Student: The target is L-rhamnose mutarotase from an Acidobacteriota bacterium: MSKTYNIKRFGNVIELKADKLEEYKALHSDSHPGVRHLLTKHNIKNYSIFLHQFDDGKYFLFSYFEYVGLDFDRDMEQLKTDPENQRWWELTDPCQIPLKNRQPDEQWSQMEEVYHND

The starting nanobody is: QVQLQESGGGLVQAGGSLRLSCAASGSISKFSELGWYRQAPGKQRELVAAILRNGVIDYANSVKGRFTISRDNAANTVYLQMNSLKPEDTAVYYCNVRKAFSPFGADVYWGQGTQVTVSS

Backbone model:
Amino acid sequence: MSKTYNIKRFGNVIELKADKLEEYKALHSDSHPGVRHLLTKHNIKNYSIFLHQFDDGKYFLFSYFEYVGLDFDRDMEQLKTDPENQRWWELTDPCQIPLKNRQPDEQWSQMEEVYHND
Amino acid sequence: QVQLQESGGGLVQAGGSLRLSCAASGSISKFSELGWYRQAPGKQRELVAAILRNGVIDYANSVKGRFTISRDNAANTVYLQMNSLKPEDTAVYYCNVRKAFSPFGADVYWGQGTQVTVSS
């Protein structure tokens, strides 16, 4: 019938600390490989981060990625515990401000998907 | 692994003040966020105040100007000074510390909570 896997889609939002704008962009430039190989290894595809400044001058990051693997929880746990990925987050997390209405276990706030078209 | 213990709660008249303390069993300097939450009966637990490691301090709108969060890294202690207390501030207050593993979430460590009751 069908395969046991489906593409899972994730949309997320977080505030970017204004004095970290250039640092954040530099960390994610094409010349800086970061942890892209770990994302690919753990079945994360089509990862984009979008930046927008609102009328009050604040900057927000909106991310999108897809998970194409068979065991999401295992892949996420392996990413979480990977020392290379942990060092990466020590660089990016100080640039971010979690939303005021965040859940206690959130850094980025997960957005609800309200429309999808293949 | 860190353990947290709140103290300083109690009964106070409206307009009064309380100072909550949260003692940690280990260093608090490594966490991405130190915070205070509260939960009133029948309501969801809500953020009251937070100090991020990057220096940002965040307050709920309902307490801004009345409450002050602070920390003493040498004492591994987080404080919440609560002034001009209102009956609406009645709740169990929880401190927490969080270590982010962005973008996927954060590990959260909670205290047991301390009751604050503000009488009219």
């Amino acid at each position: 019938m069908s395969k046991t896997y489906n593409i899972k889609r994730f949309g997320n939002v977080i505030e970017l600390k204004a004095d970290k704008l250039e640092e954040y962009k530099a960390l994610h430039s094409d010349s800086h490989p970061g942890v892209r190989h770990l994302l690919t290894k753990h079945n994360i595809k089509n990862y984009s981060i979008f930046l927008h400044q609102f009328d009050d001058g604040k900057y927000f990051l909106f991310s999108y990625f897809e998970y194409v693997g068979l065991d999401f929880d295992r892949d996420m746990e392996q990413l979480k515990t990977d020392p290379e990925n942990q060092r990466w987050w020590e660089l990016t997390d100080p640039c971010q401000i979690p939303l005021k209405n965040r859940q206690p276990d959130e850094q980025w706030s997960q957005m609800e998907e309200v429309y999808h078209n293949d | 692994q860190v353990q947290l213990q709140e103290s300083g709660g109690g009964l106070v008249q409206a307009g009064g003040s309380l100072r909550l303390s949260c003692a940690a069993s280990g260093s608090i300097s490594k966490f991405s966020e130190l915070g205070w939450y509260r939960q009133a009966p029948g309501k969801q637990r809500e953020l009251v105040a937070a100090i991020l490691r990057n220096g940002v301090i965040d307050y709920a709108n309902s307490v801004k100007g009345r409450f002050t969060i602070s920390r003493d890294n040498a004492a591994n202690t987080v404080y919440l000074q609560m002034n001009s207390l209102k009956p609406e501030d009645t709740a169990v207050y929880y401190c927490n510390v969080r270590k982010a593993f962005s973008p996927f979430g954060a590990d959260v460590y909670w205290g047991q909570g301390t009751q604050v009751t503000v009488s009219s």

Tutor: All structures and binding changes here are computed predictions, not laboratory measurements.

Student: With the starting nanobody as the baseline, what does F104→Y do? This CDR3 phenylalanine rests against the target's I44, F65, M76, L79 and W89.

Tutor: Predicted affinity falls sharply, and the mutant has no reliable modelled placement. Tyrosine adds only a hydroxyl, so the likely problem is burying a polar group in a hydrophobic pocket.

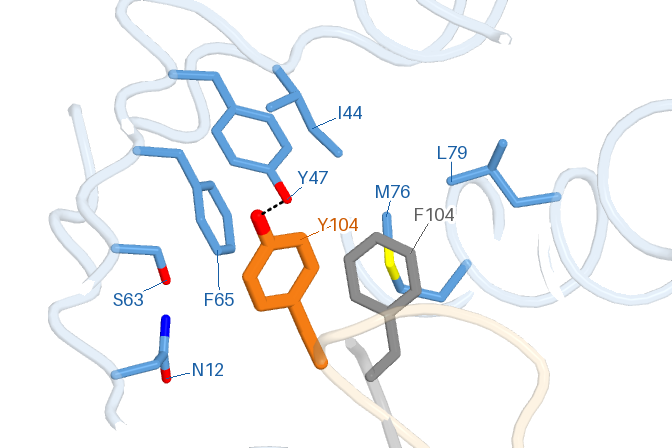
F104→Y, with the old side chain gray, the new one orange, and target residues including I44, F65 and M76 blue. Throughout, dashed lines are the polar contacts of just the one model drawn; the text goes by what most predictions agree on, which may be fewer bonds.

Student: What about A106→R? This CDR3 alanine touches the target's D105, and their backbones share a hydrogen bond.

Tutor: It is predicted to be very damaging. No trustworthy pose emerges, but a long, charged side chain may disturb the loop where the backbones meet.

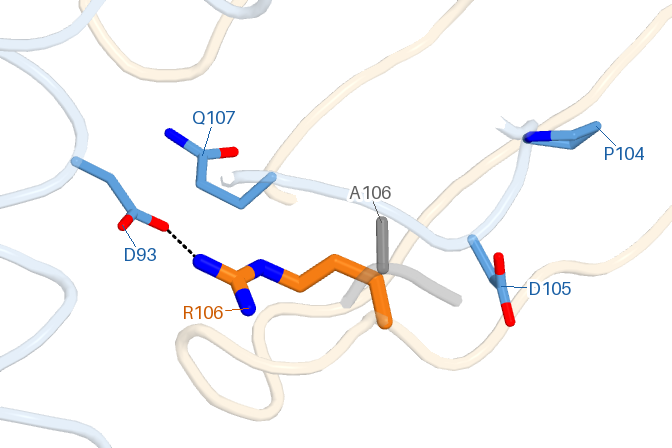
A106→R beside target P104, D105 and Q107.

Student: In CDR2, N54 touches the target's K17 and P94 and hydrogen bonds to its backbone at P94 and Q96. How does N54→I fare?

Tutor: It ranks far lower. Isoleucine keeps only the P94 contact. Despite small gains in CDR3 packing, the site seems to need a polar group to satisfy the target's backbone.

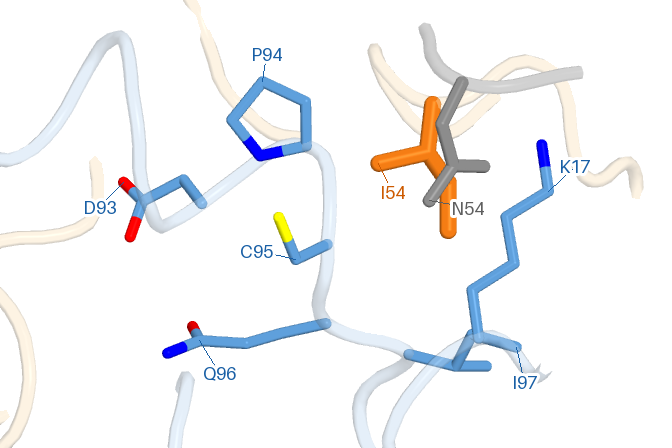
N54→I with target K17, P94 and Q96.

Student: And R98→I? This CDR3 arginine hydrogen bonds to the target's backbone at P104 and E106, while lying near the like charge of target R102.

Tutor: Computed binding goes down steeply, with no dependable pose to explain it. Isoleucine removes both the repulsion and the hydrogen bonds, and its branching next to the backbone may fit poorly.

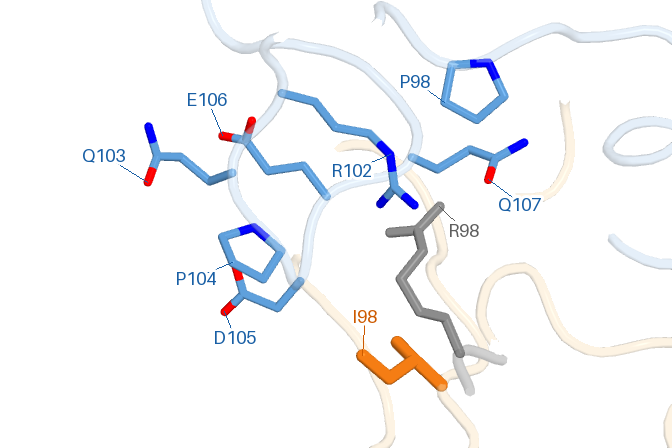
R98→I with target R102, P104 and E106.

Student: R53 in CDR2 forms a salt bridge with the target's E90. What happens with R53→E?

Tutor: The mutant ranks lower. Glutamate touches target P94, but the bridge is gone, and a negative charge near E90 is probably unwelcome.

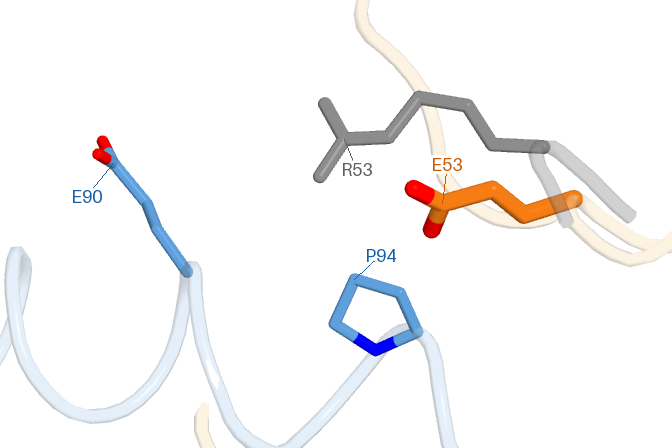
R53→E with target E90 and P94.

Student: What does A106→L do at the alanine whose backbone pairs with target D105?

Tutor: It is predicted to be strongly deleterious, and the binder cannot be placed with confidence. Both a charged and a hydrophobic replacement fare badly, suggesting that small size matters here.

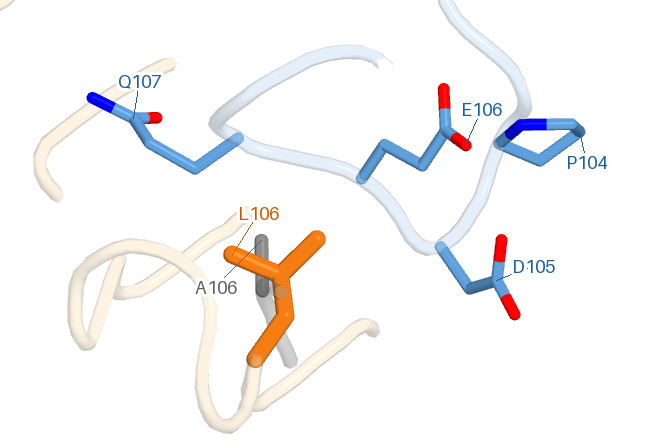
A106→L beside target P104, D105 and E106.

Student: How about A100→S/S102→G in CDR3? Both original residues touch target Q107. S102 also hydrogen bonds to target Q96 and W108 and, through its backbone, to W89.

Tutor: Predicted affinity rises, and this mutant becomes the baseline. S100 keeps the Q107 contact and adds a hydrogen bond to target D93, while G102 only grazes the target. The binder's F104 now reaches target L39, although its R53 and D58 lose salt bridges to target E90 and R102, respectively. The new bond or a more flexible loop could be responsible, but the edits cannot be credited separately.

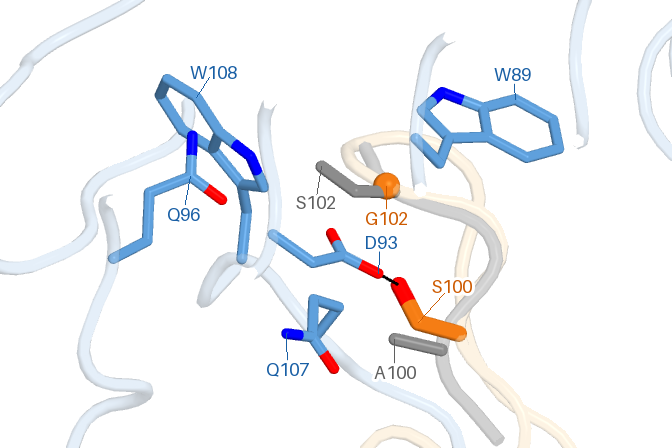
A100→S/S102→G with target W89, D93, Q107 and W108.

Student: F101 in CDR3 lies against the target's K80 and W89. What comes of F101→Y?

Tutor: It is predicted to be neutral, so the baseline keeps phenylalanine. Tyrosine touches the same residues, suggesting that the ring does the work and there is room for a hydroxyl.

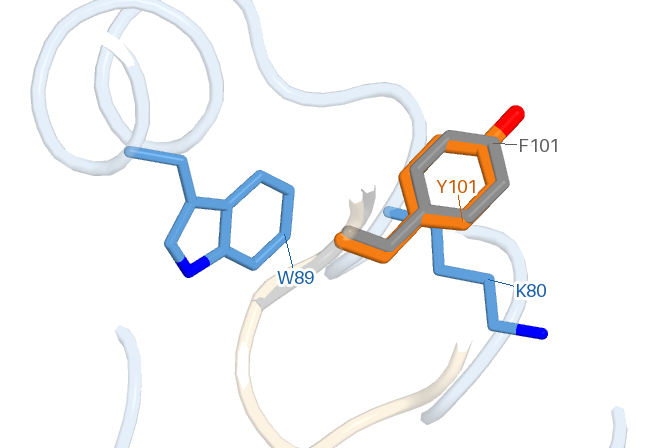
F101→Y with target K80 and W89.

Student: And D58→E/R98→F? D58 in CDR2 makes a salt bridge with target K100. The binder's R98 touches target R102 and P104, hydrogen bonding to the latter's backbone.

Tutor: This pair ranks far below the baseline and yields no reliable pose. The longer acid, the bulky ring or both may fit badly.

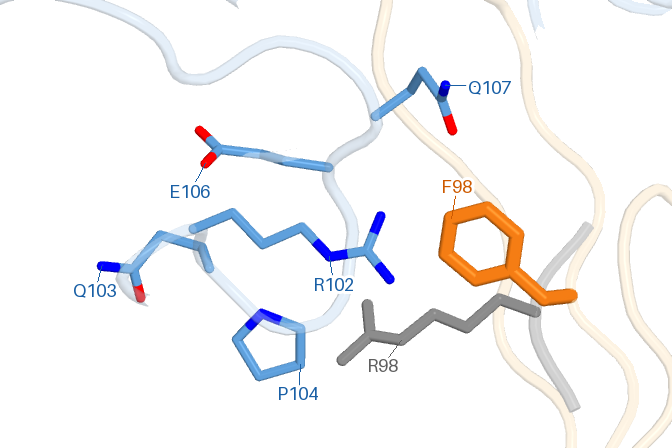
The R98→F edit with target R102, P104 and E106.

Student: What about P103→L/A106→R in CDR3? The proline contacts target W108, and the alanine has its backbone bond to target D105.

Tutor: Computed binding goes down sharply. Yet L103 adds contacts with target N12, Y47 and F65, and R106 keeps the backbone bond while adding others. Possible costs are that R106 approaches the positive target R102, and that the binder's F104 loses touch with F65. More contacts need not mean a better fit.

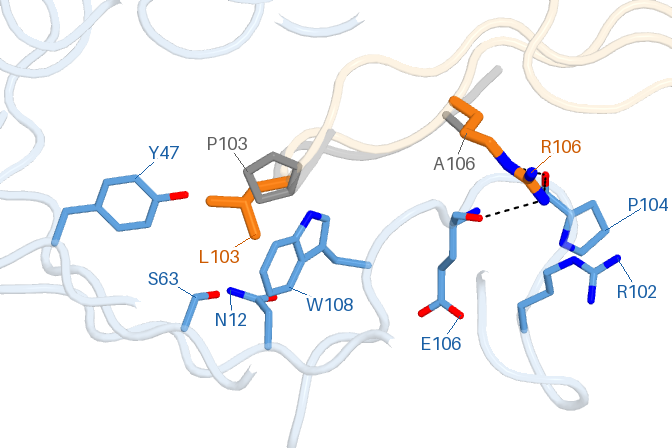
P103→L/A106→R with target Y47, R102, P104 and W108.

Student: How does R98→L compare? The arginine still sits against target R102 and bonds to the backbone of target P104.

Tutor: It is predicted to be advantageous and joins the baseline. Leucine rests against target D105. The binder's S32 and R53 gain polar contacts with target D93, while its S100 loses that bond and its A106 loses the backbone pairing. Relief of repulsion from R102 plausibly helps, but isoleucine removes the charge too. Leucine's shape may matter, as may the two CDR3 edits now present.

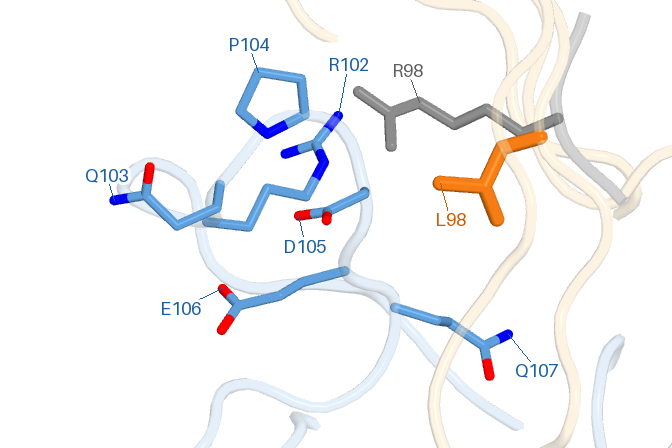
R98→L with target R102, P104 and D105.

Student: On this baseline, what does F101→Y do? The ring still contacts target K80 and W89.

Tutor: Predicted affinity is about unchanged, and the edit is not kept. Both contacts persist while nearby hydrogen bonds rearrange, so either ring seems to serve.

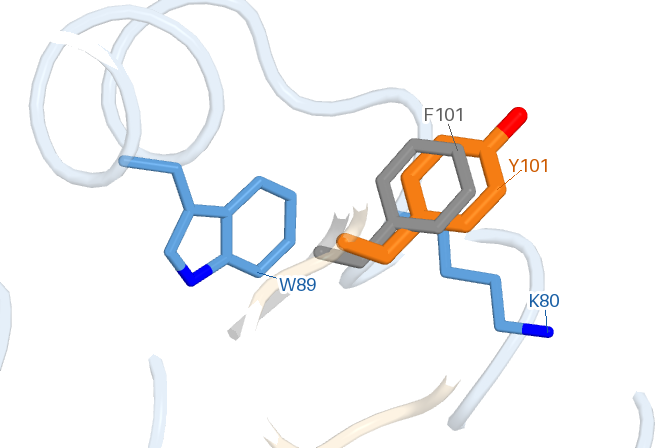
F101→Y beside target K80 and W89.

Student: And S32→Y/D107→N? S32 in CDR1 hydrogen bonds to target D93, and D107 in CDR3 forms a salt bridge with target K80.

Tutor: Together they are predicted to be highly damaging, leaving no credible pose. Tyrosine may crowd the serine's space, and asparagine lacks the charge for the bridge, but either could be the cause.

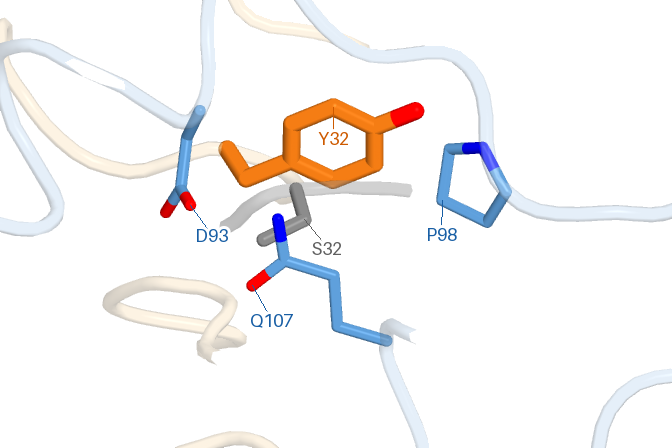
The S32→Y edit with target D93, P98 and Q107.

Student: The binder's D58 now has salt bridges to both K100 and R102 of the target. What follows from D58→Q?

Tutor: Computed binding goes up, making this the baseline. Glutamine lies against K100 and hydrogen bonds to R102 and the backbone of target P98. The binder's framework residues L47 and N61 also engage K100, and its S100 regains target D93. An amide both donates and accepts hydrogen bonds, which may outweigh the lost charge.

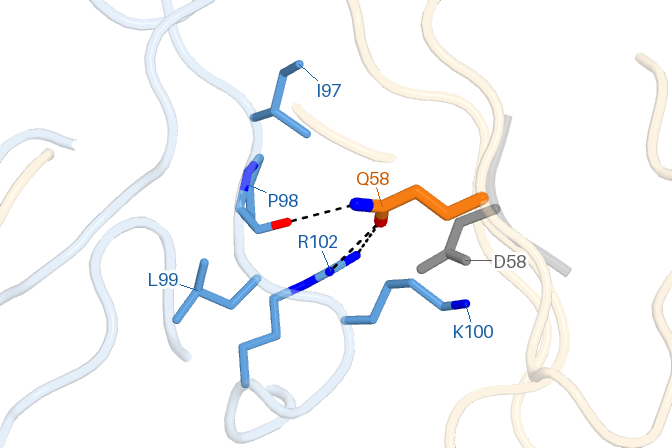
D58→Q with target P98, K100 and R102.

Student: What about P103→S/G105→H in CDR3? The proline touches target W108, while the glycine hardly reaches target D105.

Tutor: The mutant ranks much lower. Serine keeps the W108 contact and hydrogen bonds to target Y47, and histidine bonds to D105, but the binder's F104 loses target L39. Proline's rigidity and glycine's freedom may shape the loop in ways the new bonds cannot replace.

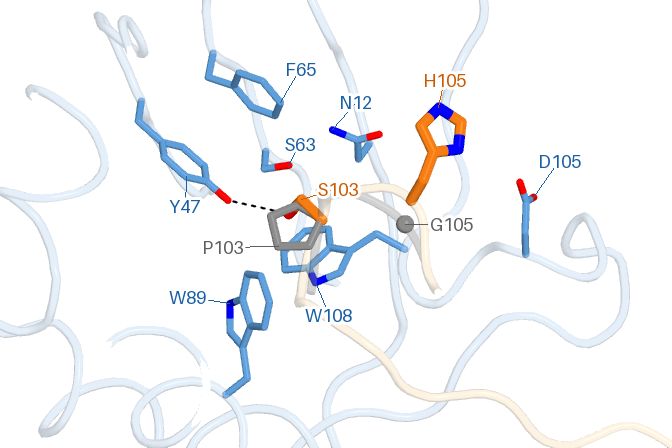
P103→S/G105→H with target Y47, D105 and W108.

Student: How does L52→W/F104→I fare? L52 in CDR2 touches target I97 and P98, and F104 sits among target L39, I44, F65, M76, L79 and W89.

Tutor: Predicted affinity falls. Tryptophan trades I97 for target R102 and Q107, while isoleucine keeps only M76, L79 and W89. An underfilled pocket is a plausible cause, though the tryptophan may contribute.

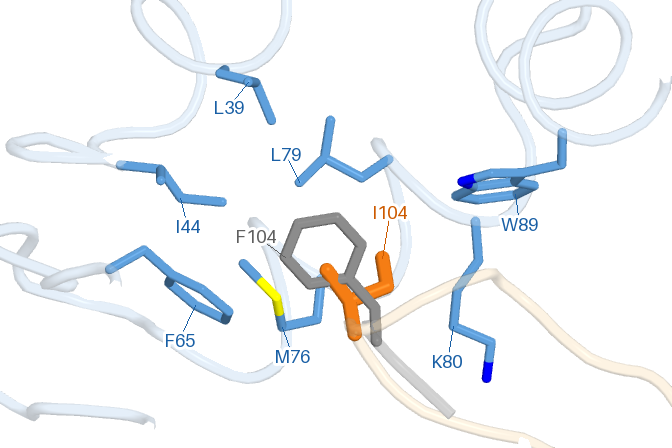
The F104→I edit with target L39, F65, M76, L79 and W89.

Student: And S100→R? This binder serine hydrogen bonds to target D93 and touches target Q107.

Tutor: It is predicted to be severely deleterious. Arginine gives up D93 for the backbone of target E106 and comes close to target R102, while the binder's F104 loses target L39 and F65. Charge repulsion and a displaced loop are likely reasons.

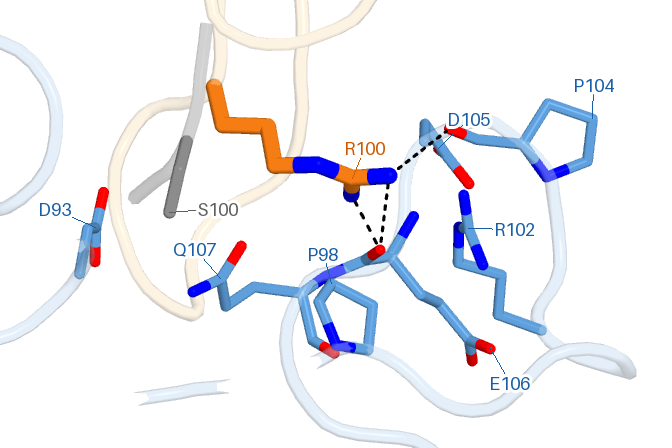
S100→R with target D93, R102, E106 and Q107.

Student: Which design ranks highest overall?

Tutor: The one carrying D58→Q/R98→L/A100→S/S102→G, which ranks far above the start and has a confidently predicted interface. Its sequence is: QVQLQESGGGLVQAGGSLRLSCAASGSISKFSELGWYRQAPGKQRELVAAILRNGVIQYANSVKGRFTISRDNAANTVYLQMNSLKPEDTAVYYCNVLKSFGPFGADVYWGQGTQVTVSS

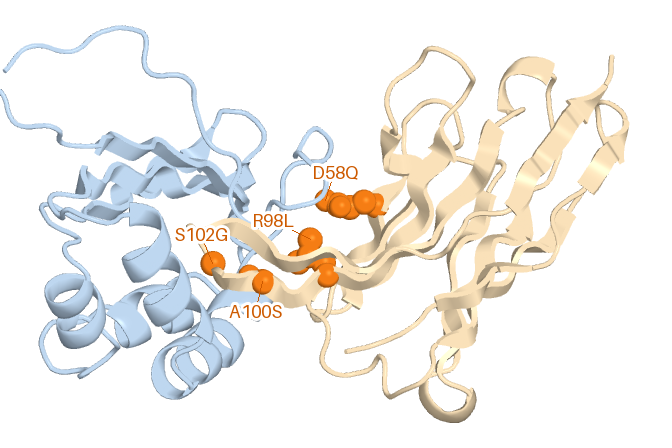
The final complex, with the target pale blue, the binder pale orange and the side chains that differ from the start as orange spheres.

Student: What does this target want from a binder?

Tutor: The predictions favor a CDR3 that seats F104 fully in the target's hydrophobic pocket, with phenylalanine or tyrosine at binder position 101 against target K80 and W89. Around these rings they favor compact residues: S100 and G102 as a pair, plus P103, G105 and A106, although the evidence for P103 and G105 comes only from combined edits. Leucine is preferred at binder position 98.

In CDR2, they favor amides at 54 and 58 that hydrogen bond to the target's backbone, with L52 and V56 retained against target I97. The binder's E33 still pairs with target R102, and its framework Y37 and W110 cover target P104.

On the binder, the predictions argue against a hydroxyl at 104, bulk at 106, isoleucine at 54 or 98, an acid at 53, and new arginines near the target's R102.